# Mutating a minibinder against a deazaflavin-dependent oxidoreductase

The target is a nitroreductase family deazaflavin-dependent oxidoreductase from Chloroflexota.

Target sequence: MAESIEGRLGAEPYAYLTTTGRRSGEPREIEIWFAAQGDTIYLLNGGGSKPAGAADWVRNLRALPAAIVRIGGERFTAVPRFIAGAGTEDRLARDLLFAKYQPGNAGDLVGWRETGYPVALDLRPA

Starting minibinder, 76 residues: MSEAEKNVEKLLKYLRKIVKNPKNTEKVEETVRILVAAIVVAGLEDKEPELREIMKQQPGGEEILKRIKRIWGVKD

Every structure here is a prediction, and every binding outcome is inferred from those models rather than measured.

## Helices 2 and 4 and the target's C-terminus

True or false: would the I39M variant outperform the starting design in binding the target?

Result: False, it is predicted to underperform. Binder position 39, on helix 2, makes no consistent contact with the target as either isoleucine or methionine, so the contacts do not explain the loss. The starting design remains the parent sequence, the best so far and the basis for the next variant.

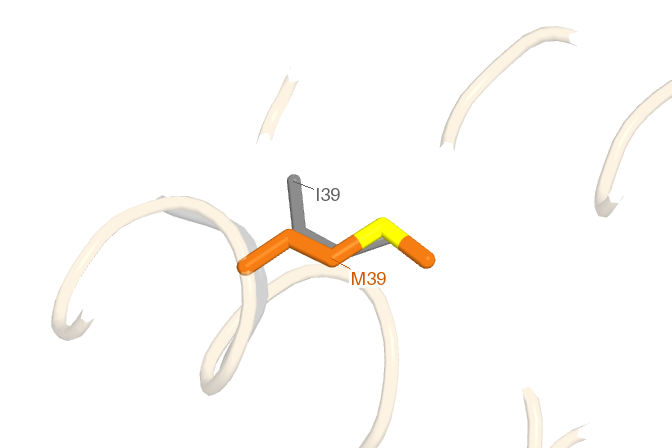
I39M, with no target residue near enough to draw; close-ups show the old side chain in gray, the new one in orange and target residues in blue. In every panel, a dashed line is a polar contact in that particular model; the description keeps to bonds found in a majority of the models.

Does I71T, on binder helix 4, weaken binding?

Result: No, it strengthens predicted binding. I71 only grazes target R124, P125 and A126, whereas T71 makes a backbone hydrogen bond to R124. Binder W72 meanwhile loses contact with target T77. The smaller threonine may let the backbone settle closer to the target's last strand. I71T joins the parent sequence.

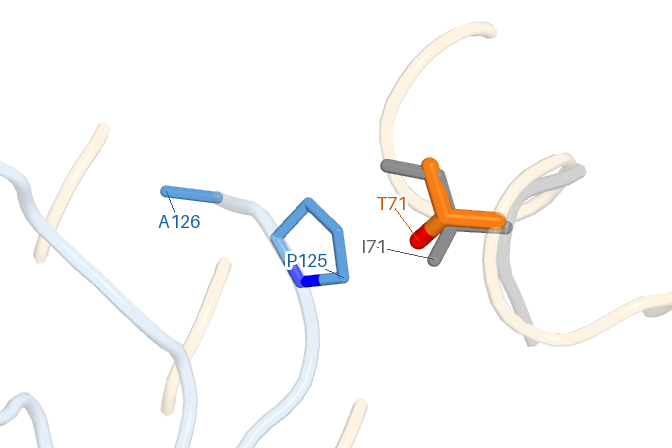
I71T beside target P125 and A126.

## Along helix 1

Does the E3D variant retain, exceed or fall short of the parent sequence's binding?

Result: It is predicted to retain it. Binder E3 rests against target A63, which the shorter aspartate hardly reaches. With the negative charge preserved, loosening this contact seems to cost little. The parent sequence keeps E3.

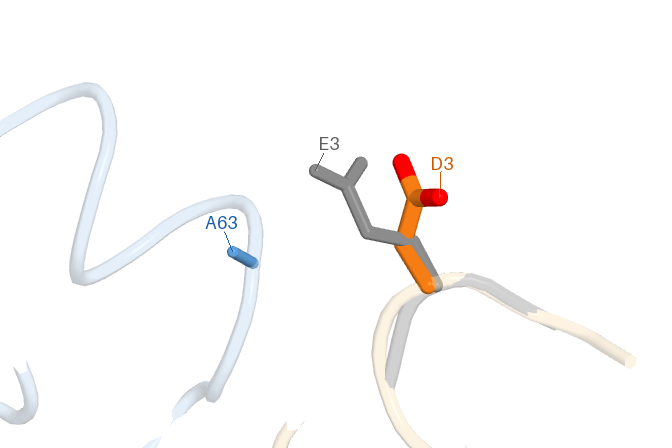
E3D beside target A63.

What consequence does K17Y have for binding?

Result: Predicted binding becomes much weaker. Binder K17 forms a salt bridge with target E26, while tyrosine finds no lasting partner. Further along the helix, binder N7 loses target A63 and binder L11 loses target L64. The bulky ring may therefore disturb how helix 1 sits, and the missing salt bridge need not be the cause. K17Y is discarded.

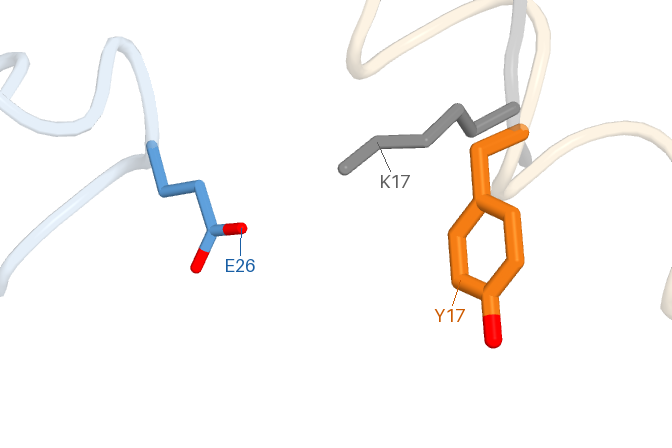
K17Y beside target E26.

True or false: would Y14R+T71N bind better than the parent sequence?

Result: False, it is expected to bind far worse. In the parent sequence, Y14 lies against target E26 and P27, and T71 on helix 4 makes its backbone hydrogen bond to target R124. The variant cannot be placed reliably on the target. Trading an aromatic ring for a flexible, charged side chain is a plausible cause, but either mutation could be responsible. Neither is kept.

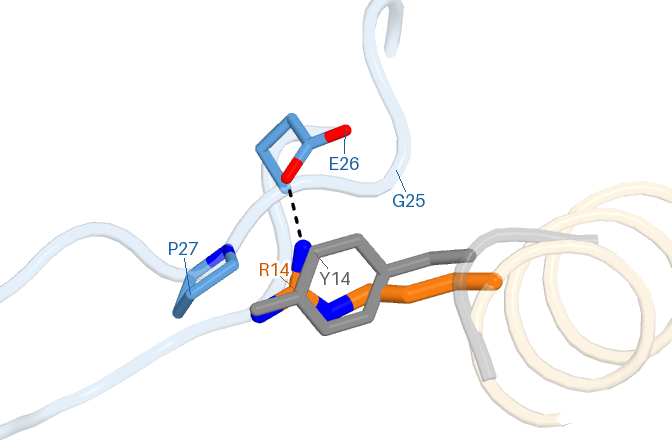
Y14R beside target G25, E26 and P27.

Does V8L+L11R weaken binding?

Result: Yes, predicted binding falls sharply. Binder V8 and L11 both touch target L64, and L11 also meets target T20. The variant has no dependable bound position from which to read new contacts. Arginine would bring a charge into this largely nonpolar patch, and leucine at position 8 could crowd it, though their effects cannot be separated. V8 and L11 stay.

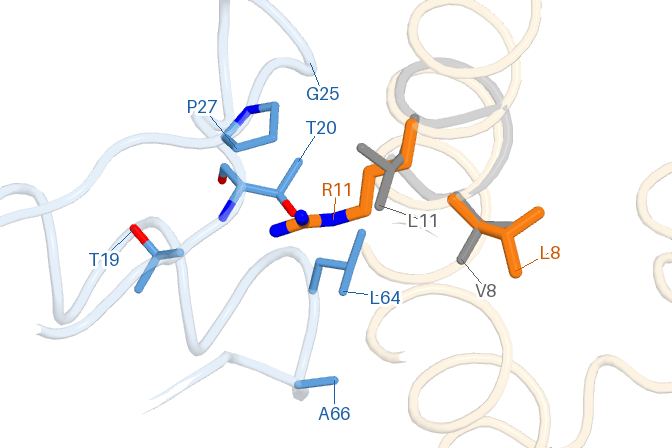
V8L+L11R laid onto the parent's pose, with target T19, T20, G25, P27, L64 and A66.

## Helix 2 near target I68 and R75

Does the E30D variant retain, exceed or fall short of the parent sequence's binding?

Result: It exceeds it in the prediction. Binder E30 leans on target I68, and D30 keeps that contact while adding a salt bridge to target R75. Both side chains are acidic, so the gain probably comes from geometry: one fewer methylene appears to put the carboxylate where the arginine can meet it. E30D is carried forward.

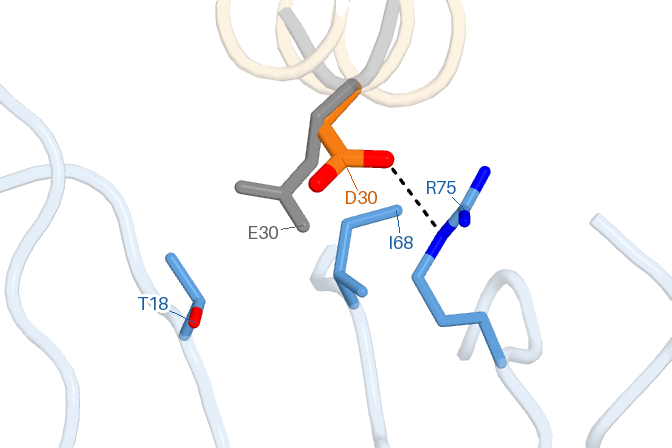
E30D with target T18, I68 and R75.

What does K17A+R33A do to binding?

Result: Modelled binding becomes stronger. Binder R33 contacts target I68 and A126, but it also holds a positive charge close to target R75. A33 removes that charge and just brushes target I68 and T77. On helix 1, A17 gives up the salt bridge to target E26. Elsewhere, binder R67 gains a hydrogen bond to the backbone of target A126, and the binder's own E26 loses its salt bridge to target R75.

Relief of charge repulsion is a reasonable explanation, although neither mutation is tested alone. The result also suggests that K17Y suffers from more than a lost salt bridge. Both alanines enter the parent sequence.

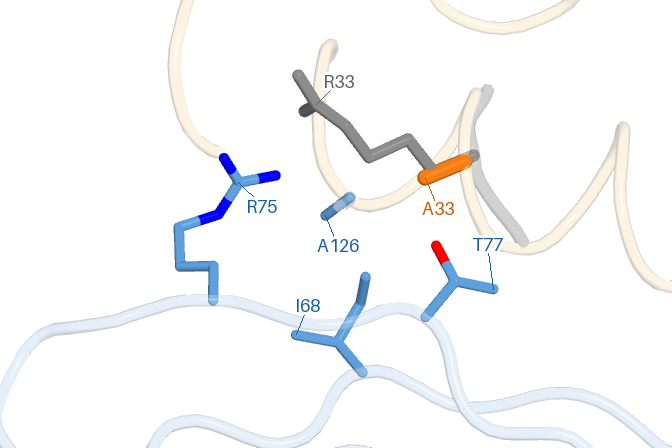
R33A with target I68, R75, T77 and A126.

## The target's R22 loop and neighboring strands

True or false: would the N7K variant outperform the parent sequence?

Result: False, its predicted binding is far weaker. Binder N7 sits against target A63 and L64. Lysine keeps both contacts and also reaches target R22, hydrogen bonding to its backbone, while binder K10 shifts its hydrogen bond from the backbone of target R22 to that of R23. The new lysine may displace K10, or add unwelcome positive charge beside two arginines. Extra contacts do not guarantee a better design, and N7 stays.

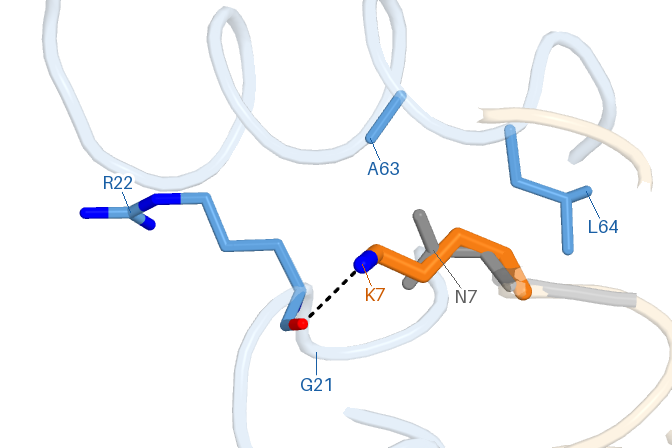
N7K with target G21, R22, A63 and L64.

Does Y14N+I34A weaken binding?

Result: Yes, by a wide margin in the prediction. Binder Y14 covers target E26 and P27, while I34 on helix 2 nestles against target A66, A67 and I68. With both side chains shortened, no trustworthy bound arrangement emerges. Lost nonpolar surface on two helices is a likely reason, though this pair cannot show how much each contributes. Both mutations are dropped.

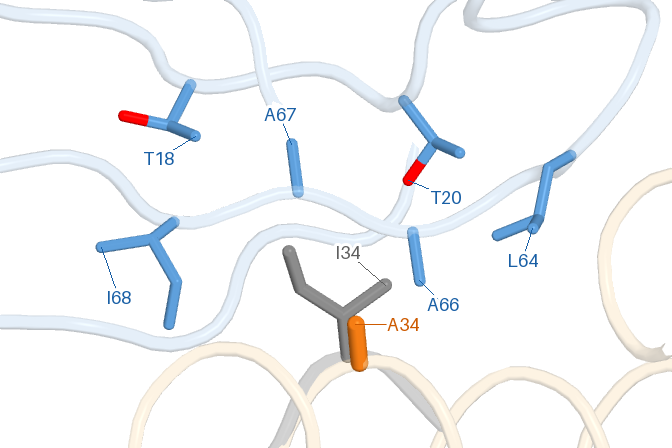
I34A, with the variant laid onto the parent's pose, among target T18, T20, L64, A66, A67 and I68.

Does D30S retain, exceed or fall short of the parent sequence's binding?

Result: It is predicted to fall short. Serine still touches target I68, but it offers target R75 a hydrogen bond in place of aspartate's salt bridge. Together with E30D, this suggests that the position rewards a well-placed negative charge more than polarity alone. D30 is retained.

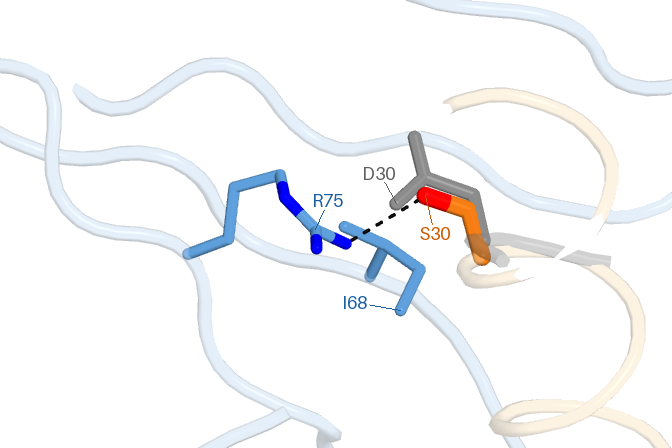
D30S beside target I68 and R75.

What consequence does K10W have for binding?

Result: Computed binding becomes much weaker. Binder K10 hydrogen bonds to the backbone of target R22 and lies along G25. Tryptophan only skims these residues, and binder L11 loses target T20, although binder N7 gains a hydrogen bond to the backbone of target A63. A slender, flexible lysine can apparently reach the loop backbone in a way the rigid indole cannot. K10 stays.

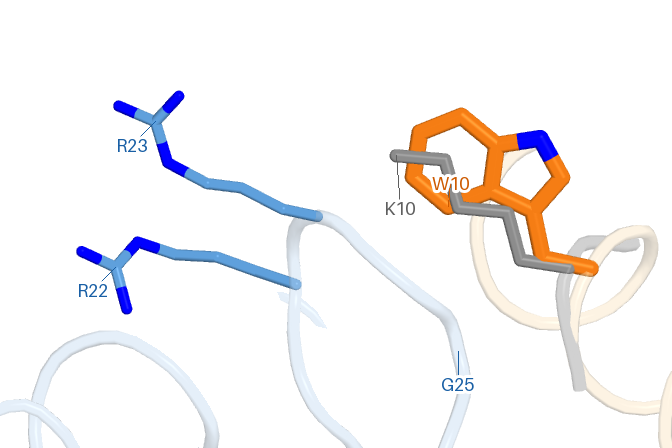
K10W with target R22, R23 and G25.

True or false: would Y14N alone improve on the parent sequence?

Result: False, it is predicted to bind far worse. Asparagine replaces the tyrosine's contacts at target E26 and P27 with a hydrogen bond to the backbone of G25, and binder K10 loses its contact with that glycine. Aromatic rings often fit well against proline, and a small polar side chain seems a poor substitute. Y14N is thus damaging without I34A, whose own effect remains unknown. Y14 is kept.

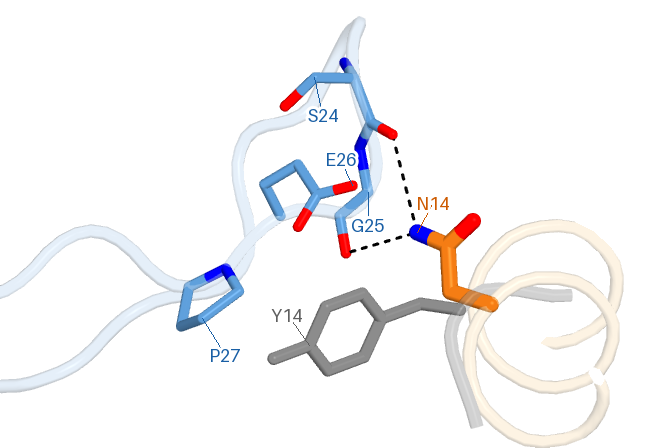
Y14N with target S24, G25, E26 and P27.

## Around target A63 to I68

Does E3H+A4N weaken binding?

Result: Yes, modelled binding drops steeply. At the start of helix 1, binder E3 contacts target A63 and binder A4 lightly touches it. Neither replacement holds on to the target. Binder V41 also loses target P65, while binder T71 gains packing against target R124. These distant changes suggest that the binder shifts as a whole, but do not identify which mutation moves it. Neither is adopted.

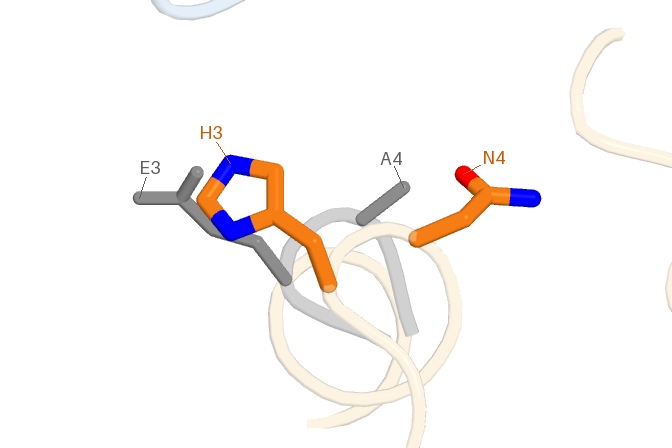
E3H+A4N, with the parent binder laid onto the new pose and no target residue near enough to draw.

Does E3I+K10L retain, exceed or fall short of the parent sequence's binding?

Result: Its predicted binding falls far short. The parent sequence uses E3 against target A63 and K10 against target R22 and G25, but the variant's placement is too uncertain to assign contacts. Leucine's side chain cannot donate lysine's hydrogen bond, an explanation consistent with K10W, though E3I may also contribute. The parent sequence is unchanged.

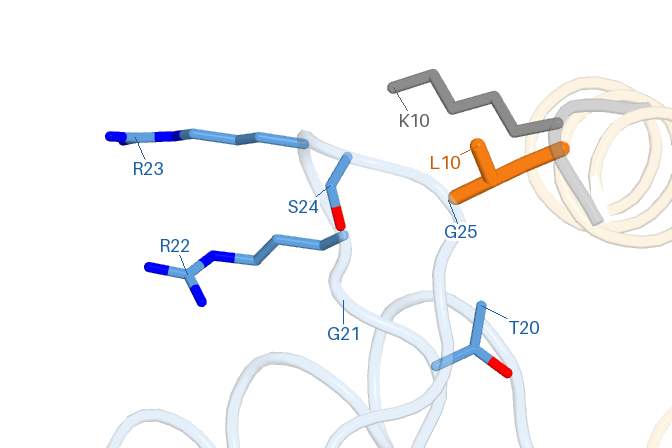
K10L, with the variant laid onto the parent's pose, beside target T20 through G25.

What effect does I34M have on binding?

Result: Essentially none; predicted binding is about the same. Methionine preserves isoleucine's contacts with target A66, A67 and I68 and extends to P27. Binder L11 also reaches target P27, and binder E26 and D30 gain salt bridges to target R70. The contacts do not explain why these additions bring no benefit, but the site appears to accept another sizeable hydrophobic residue. I34 stays.

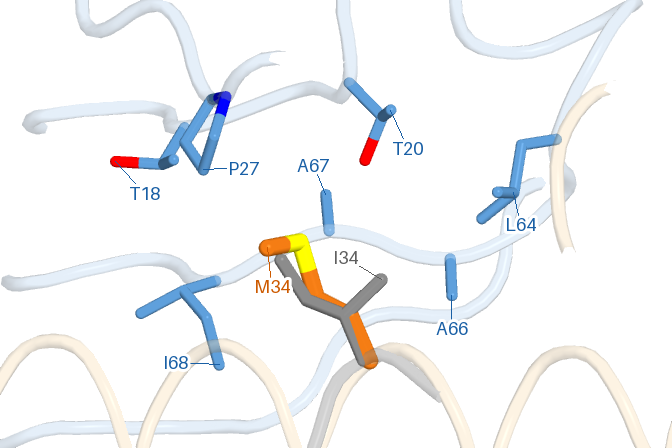
I34M with target T18, T20, P27, L64, A66, A67 and I68.

## The whole interface

The best design carries K17A+E30D+R33A+I71T. It is predicted to bind far better than the starting design, and its interface is modelled with confidence.

Final sequence: MSEAEKNVEKLLKYLRAIVKNPKNTEKVEDTVAILVAAIVVAGLEDKEPELREIMKQQPGGEEILKRIKRTWGVKD

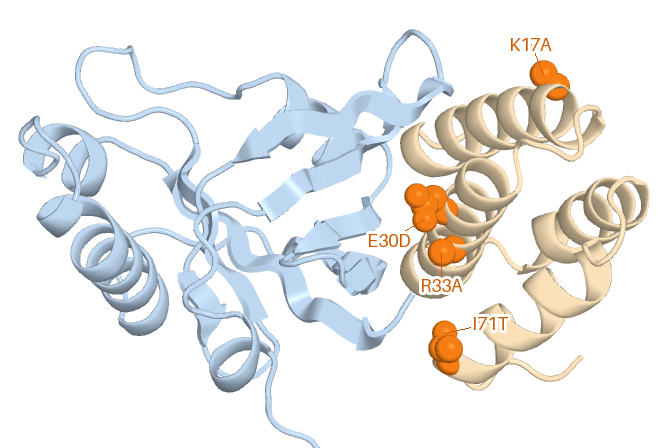
The final complex, with the target in pale blue, the binder in pale orange and side chains that differ from the start as orange spheres.

On binder helix 1, the predictions favor a lysine at position 10 to reach the backbone of target R22, and an aromatic tyrosine at 14 against target E26 and P27. They prefer a compact asparagine to lysine at 7, and accept either acidic residue at 3. A nonpolar L11 against target T20 and L64 also looks valuable, though the evidence comes from a double mutation.

On helix 2, they favor aspartate at 30 to pair with target R75, and isoleucine or methionine at 34 to cover target A66 to I68. Alanines at 17 and 33 are favored as a pair. Binder A38 and V41 add nonpolar contacts around target L64, P65 and V79, but are never varied. On helix 4, threonine is preferred at 71, with its backbone bond to target R124, alongside the untested contacts of binder R67 and W72.

The predictions argue against bulky rings at binder positions 10 and 17, a small polar residue at 14, a neutral serine at 30 and methionine at 39. They also suggest caution about adding positive charge near target R22, R23 or R75, or in the nonpolar patch around target L64.